Minibinder designs against a Sphingobium thioesterase domain-containing protein

The target was a thioesterase domain-containing protein from Sphingobium.

Target sequence: MSSNRSPDGLTMLARMADAAAARAAVHIARPVHLAACDRLDIRDIGEGVATLEIWPVRQDERAITLSVFATVHPAGGGARLAASGRFTFATSSHQTREYRP

Starting binder sequence: LIDFAAQINRLVEMMENFPDYYDMMLDSLRFPESTLAKLIKETDDPDEKKEYRKNFRRIQRVIKKFEKKLKEEEEEEEEEEEQ

Predicted structure:
Amino acid sequence: MSSNRSPDGLTMLARMADAAAARAAVHIARPVHLAACDRLDIRDIGEGVATLEIWPVRQDERAITLSVFATVHPAGGGARLAASGRFTFATSSHQTREYRP
Amino acid sequence: LIDFAAQINRLVEMMENFPDYYDMMLDSLRFPESTLAKLIKETDDPDEKKEYRKNFRRIQRVIKKFEKKLKEEEEEEEEEEEQ
Repeated sequence: MSSNRSPDGLTMLARMADAAAARAAVHIARPVHLAACDRLDIRDIGEGVATLEIWPVRQDERAITLSVFATVHPAGGGARLAASGRFTFATSSHQTREYRP
Repeated sequence: LIDFAAQINRLVEMMENFPDYYDMMLDSLRFPESTLAKLIKETDDPDEKKEYRKNFRRIQRVIKKFEKKLKEEEEEEEEEEEQ
């Protein structure tokens, strides 16, 4: 019996982007959208449980960039870094009027 | 503020375990480094300022340590240097 069950890169990418978006929304405290993704490296995910870790890289008033690392802990083996990526989220910010003295 | 030491410790652990990604993990240290630099300038409480400086110096030592390791690995792979 064949199954379509396999951990694949698109599923891992979606997990990484979703976790990063949730973290970005906390940091900016406003709705954000994915504006860029770079340094995406997804290896053979293999067996085991994947844990995502999310690290801010830089932030300003309108955008935040976060690194995401996916670590896999197979039974009987050491931990592996199965994926990494860098995601930039930006706000759809309204134009703020410039103050004049 | 709260867990700069924990952030440093965890990223050091990750870099020690997964050296293929030093570059991206070092990038992740730049954010707390720049945040600490700003807090050192902006904070008036001397006890808080002292703690931020302590963590800032530690982050810089960690970055320098792993940048040196990355450079040594590159030199070993491309060893063509005059004595």

Nothing was measured at the bench; all structures and effects on binding were predicted by a model.

Design 1 made Phe18Ile and Asp23Asn in the starting binder, the initial template. Loop residue Phe18 had rested against target Ala79, Arg80 and Leu81, and Asp23 in helix 2 had formed a salt bridge with target Arg39. The pair was predicted to underperform the template. No reliable binding pose emerged; losing the ring, the charge or both may have been responsible.

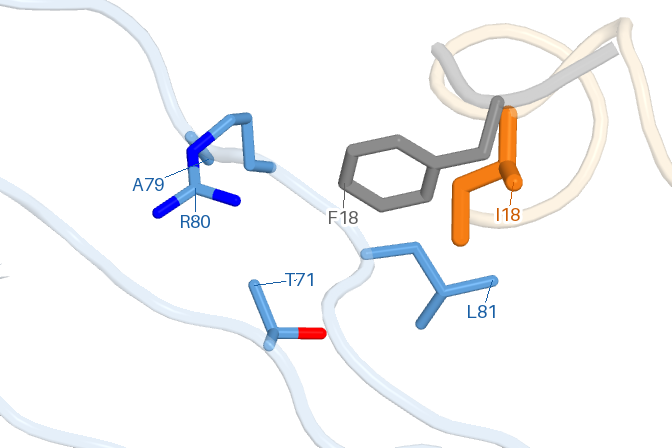
Phe18Ile overlaid on the template's pose, with the old side chain gray, the new one orange, and target Thr71, Ala79, Arg80 and Leu81 blue. Dashes in these pictures mark polar contacts in a single prediction; only those that persist from model to model count as bonds in the text.

Design 2 combined Gln7Asn, at a helix 1 contact with target Trp55, and Phe18Thr, at the contact with target residues 79 to 81. The variant performed worse than the template in the prediction. Its placement was uncertain, perhaps because the smaller side chains no longer reached their partners.

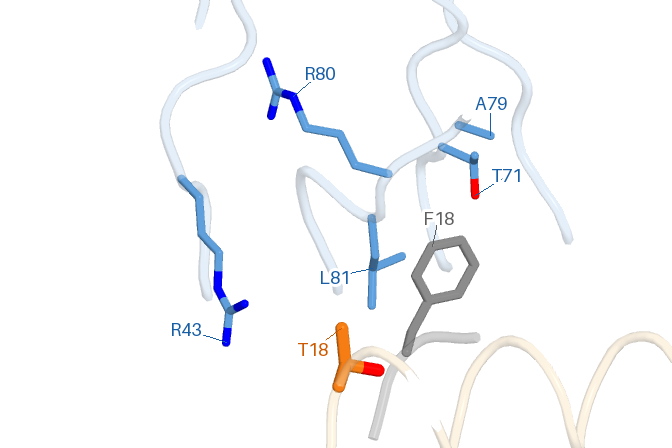
Phe18Thr with target Arg43, Thr71, Ala79, Arg80 and Leu81.

Design 3 made Phe31Asp in helix 2, where the ring had lain across target Pro56, Val57 and Arg58. With this mutation, predicted binding went down. The model could not settle on a complex. A short carboxylate was probably a poor substitute for a broad nonpolar face covering that strand.

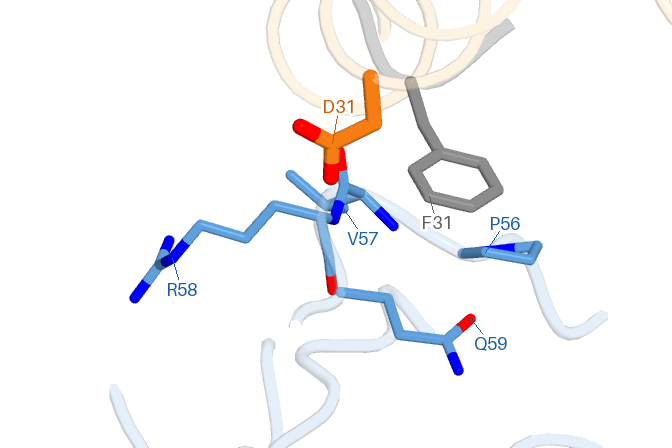
Phe31Asp overlaid on the template's pose, with target Pro56, Val57, Arg58 and Gln59.

Design 4 introduced Asp27Glu and Ser28Val in helix 2. Asp27 had paired with target Arg86, and Ser28 had touched target Trp55. The set was predicted to outperform the template and replaced it. Glu27 kept the salt bridge and reached target Val57, while Val28 contacted both Trp55 and Phe69 of the target. Longer reach and a nonpolar group against the aromatic rings were plausible benefits, though their effects were not separated.

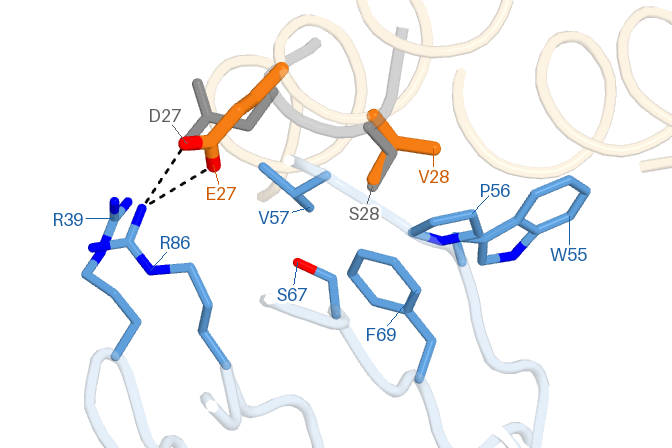
Ser28Val and Asp27Glu with target Arg39, Trp55, Pro56, Val57, Phe69 and Arg86.

Design 5 made Arg10Asn in helix 1. The arginine had formed a salt bridge with target Glu53 and leaned on target Trp55. The modelled variant performed far worse than the template. It had no dependable pose, likely because asparagine offered neither the positive charge for the acid nor the length to lie along the indole.

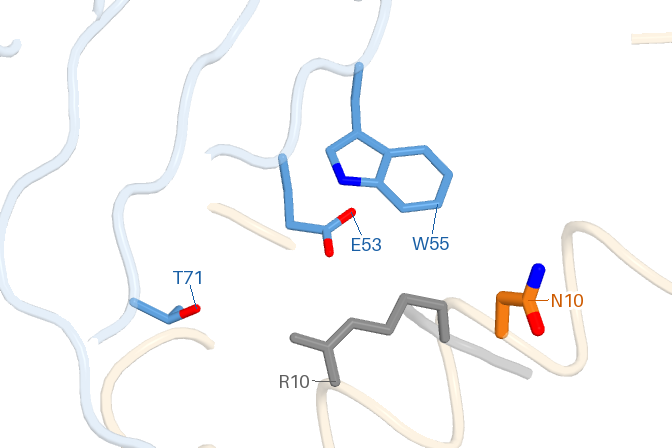
Arg10Asn with target Glu53, Trp55 and Thr71.

Design 6 made Asp47Lys in helix 3, at a position without consistent target contact. Predicted binding stayed about the same, and the template was kept. Lys47 also made no lasting contact, which probably explained the tolerance. Elsewhere, binder Glu27 gained a salt bridge with target Arg58, to no evident benefit.

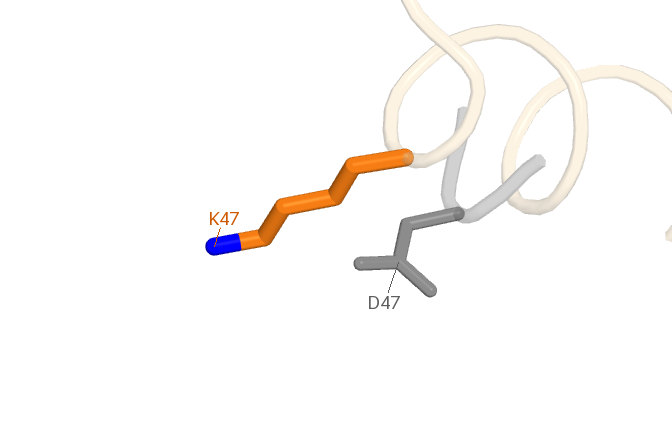
Asp47Lys, with no target residue near enough to draw.

Design 7 made Val28Tyr, replacing the valine that sat against target Trp55 and Phe69. It was predicted to underperform the template by a wide margin. The binder could not be placed with confidence, suggesting that a phenol ring was too large for the space.

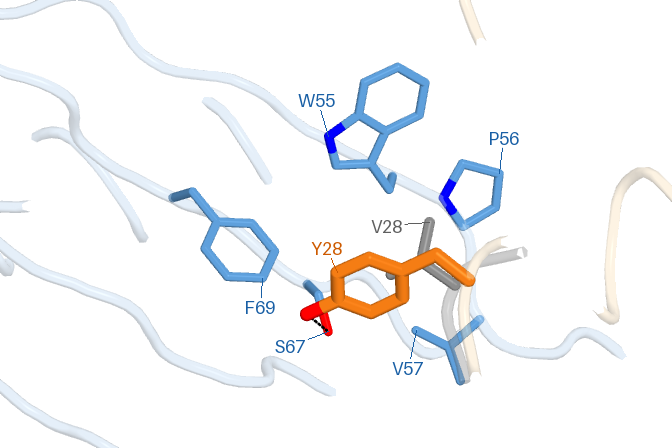
Val28Tyr with target Trp55, Pro56, Val57, Ser67 and Phe69.

Design 8 combined Asn17Leu and Tyr21Ala. Asn17 in helix 1 had lacked a regular partner, whereas loop residue Tyr21 had hydrogen-bonded to target Asp41 and Arg43 and contacted target Leu81 and Ser84. The variant performed better in the prediction and became the template. Leu17 only grazed target Ala79, and Ala21 only brushed target Leu81. These contacts did not explain the gain, but the tyrosine's hydrogen bonds appeared dispensable.

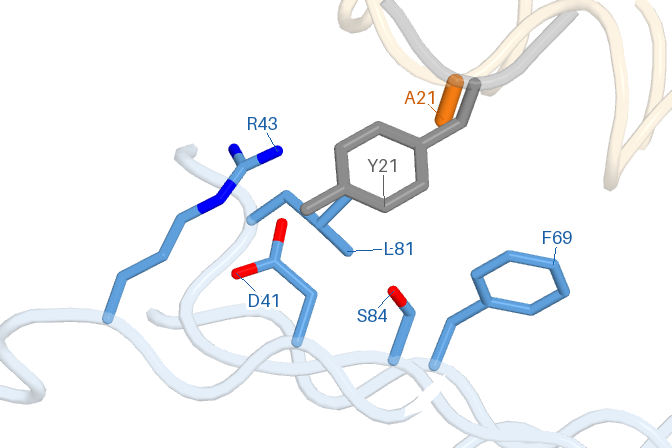
Tyr21Ala with target Asp41, Arg43, Phe69, Leu81 and Ser84.

Design 9 paired Gln7Val with Val28Trp. Both old residues had touched target Trp55, and Val28 also target Phe69. Predicted binding fell sharply. No trustworthy pose was found. Crowding at position 28 would fit the tyrosine result, although Val7 may have contributed.

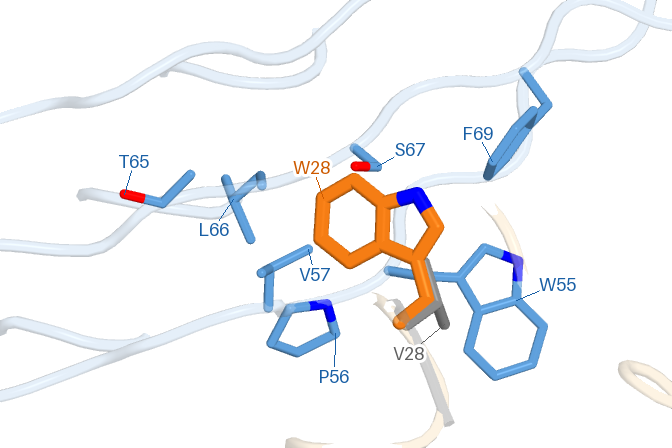
Val28Trp overlaid on the template's pose, with target residues including Trp55, Val57, Ser67 and Phe69.

Design 10 made Arg10Tyr and Phe31Ala. Arg10 had engaged target Glu53 and Trp55, and Phe31 had covered target residues 56 to 58. The set was predicted to fall far below the template. The binding mode was unresolved, plausibly because tyrosine could not supply the salt bridge and alanine could cover little of the strand.

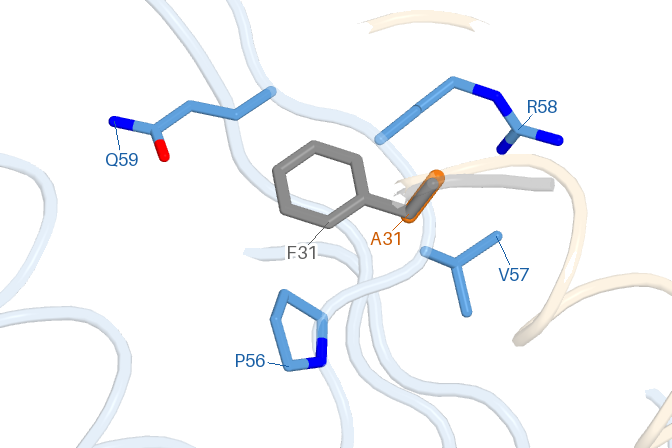
Phe31Ala with target Pro56, Val57, Arg58 and Gln59.

Design 11 made Phe18Trp and Phe31Gln. In this template Phe18 had touched target Thr71 as well as residues 79 to 81, and Phe31 had retained its strand contacts. The modelled variant performed much worse than the template. Its contacts could not be assigned reliably. Extra bulk at position 18 or polarity at position 31 could each have been the cause.

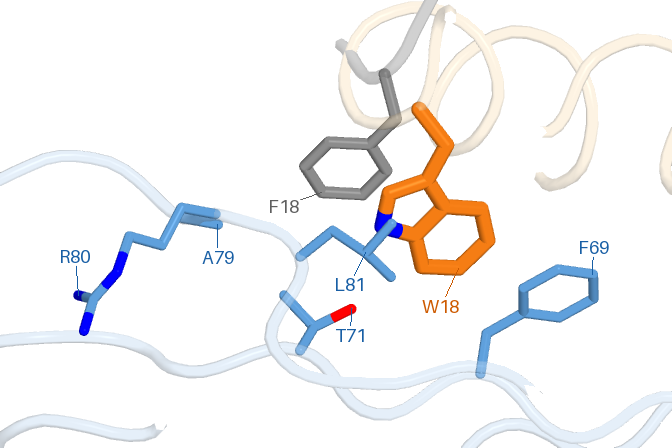
Phe18Trp with target Phe69, Thr71, Ala79, Arg80 and Leu81.

Design 12 made Asp20Glu in the loop, where the aspartate had formed a salt bridge with target Arg43. Predicted binding went up, and the mutation was carried forward. Glu20 lay against target Leu81 and no longer made the bridge. Its extra methylene may have supplied useful packing while keeping a negative charge near the arginine.

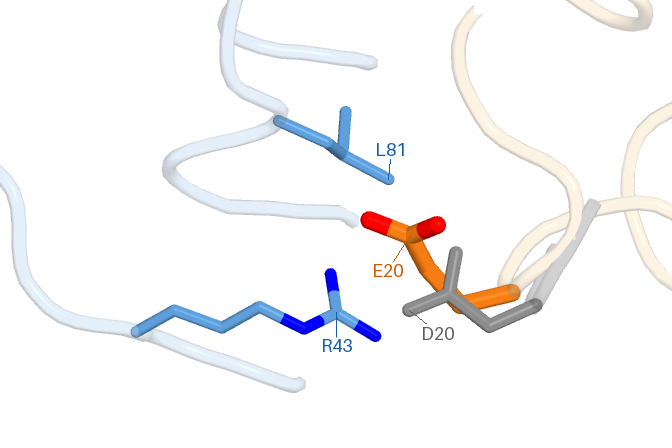
Asp20Glu with target Arg43 and Leu81.

Design 13 combined Val28Phe, at the contact with target Trp55 and Phe69, and Phe31Gln, at the contact with target residues 56 to 58. The pair was predicted to underperform the template badly. No convincing complex formed. Both an oversized residue 28 and the missing ring at 31 were likely liabilities, given the earlier designs.

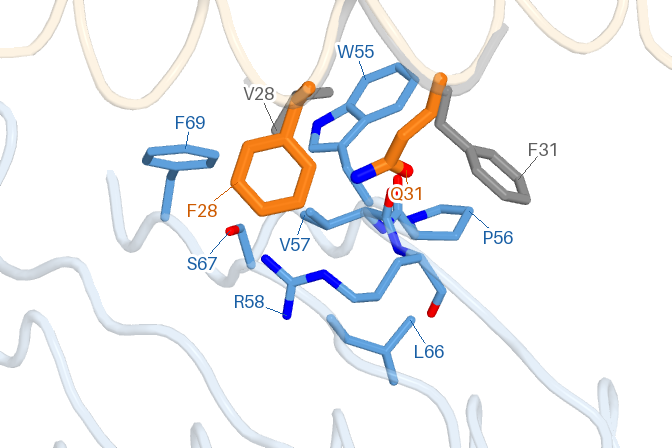
Val28Phe and Phe31Gln overlaid on the template's pose, with target Trp55, Pro56, Val57, Arg58 and Phe69.

Design 14 made Gln7Phe and Lys54Arg. Gln7 had rested on target Trp55, while Lys54 in helix 3 had no persistent target partner. The variant performed far worse than the template in the prediction. Phe7 still met Trp55 and Arg54 still lacked a partner, so the contacts left the drop unexplained.

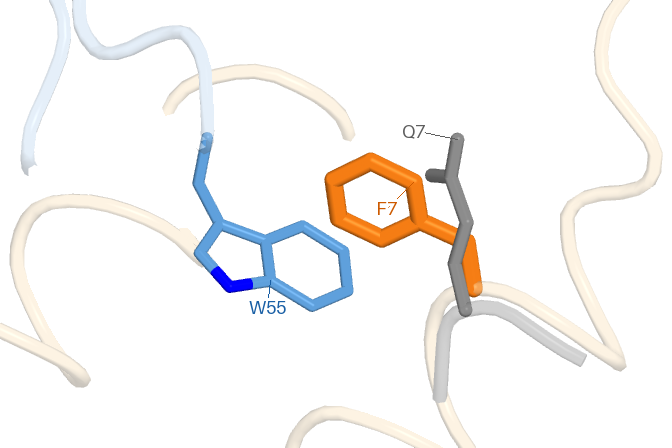
Gln7Phe with target Trp55.

Design 15 made Arg10Asp and Phe31Thr, replacing the partner of target Glu53 and Trp55 and the ring over target residues 56 to 58. Predicted binding dropped steeply. Asp10 still touched Trp55 but lost the salt bridge. Thr31 hydrogen-bonded to the target backbone at Pro56 and Val57, and binder Glu20 gained a bridge to target Arg43. These polar contacts apparently could not offset the lost packing, an acid placed near Glu53, or both.

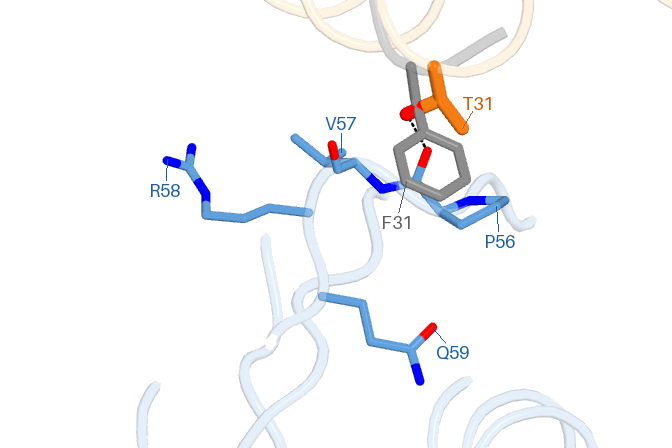
Phe31Thr with target Pro56, Val57, Arg58 and Gln59.

Design 16 made Glu20Leu and Asp23Gly. Glu20 had contacted target Leu81, and Asp23 had paired with target Arg39. The set was predicted to trail the template by a large margin. Leu20 made only glancing contact with target Arg43, as did Gly23 with Arg39. Removing acids beside these arginines probably weakened the attraction, and glycine may also have loosened helix 2.

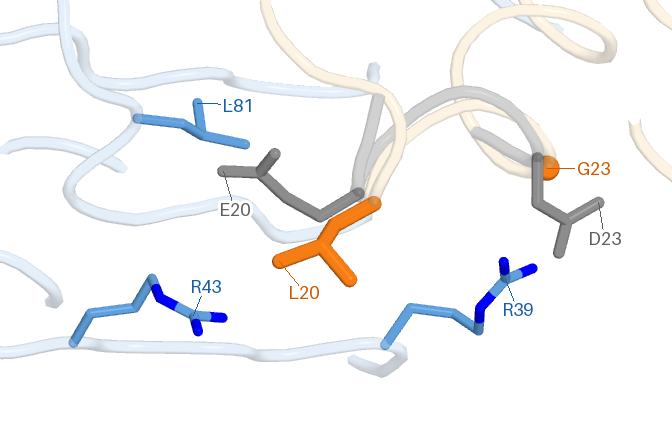
Glu20Leu and Asp23Gly with target Arg39, Arg43 and Leu81.

Design 17 made Leu1His and Met25Leu. The N-terminal Leu1 had made no stable target contact, and Met25 in helix 2 had sat against target Phe69. The modelled variant performed better than the template and replaced it. His1 remained without a partner, and Leu25 kept the Phe69 contact. The less flexible leucine may have suited the ring, but the unchanged contacts did not show which mutation helped.

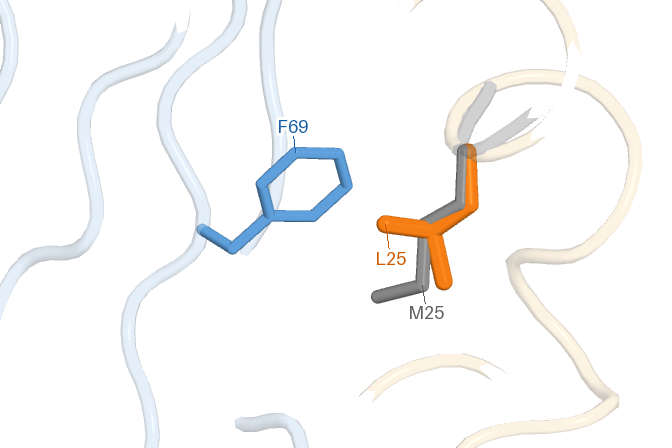
Met25Leu with target Phe69.

Design 17 was the best overall, predicted to be far better than the start and modelled with a confident interface. It carried Leu1His, Asn17Leu, Asp20Glu, Tyr21Ala, Met25Leu, Asp27Glu and Ser28Val.

Final binder sequence: HIDFAAQINRLVEMMELFPEAYDMLLEVLRFPESTLAKLIKETDDPDEKKEYRKNFRRIQRVIKKFEKKLKEEEEEEEEEEEQ

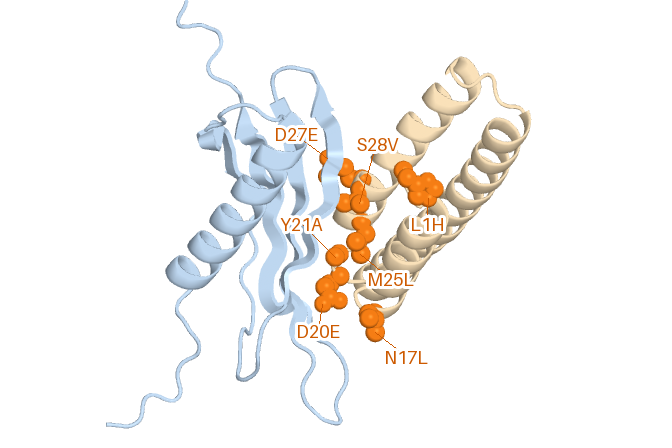
The final complex, with the target pale blue, the binder pale orange and side chains that differ from the start as orange spheres.

The predictions favored a binder that covered target Trp55 and Phe69 with mostly aliphatic side chains. Binder Gln7, Arg10 and Leu11 met Trp55, binder Met14, Met24 and Leu25 met Phe69, and a compact Val28 touched both. Binder phenylalanines flanked this core, Phe18 against target Thr71 and residues 79 to 81, and Phe31 along target residues 56 to 59. The favored charges complemented the target's: binder Arg10 opposite Glu53, binder Glu27 opposite Arg58 and Arg86, and acids at binder positions 20 and 23 near Arg43 and Arg39, although those last acids formed no salt bridges in the final model.

The predictions argued against aromatic residues at binder position 28, loss of the arginine at 10, and small or polar residues at 31. Replacing Gln7, Phe18 or Asp23 also looked unfavorable, but was tested only alongside other mutations.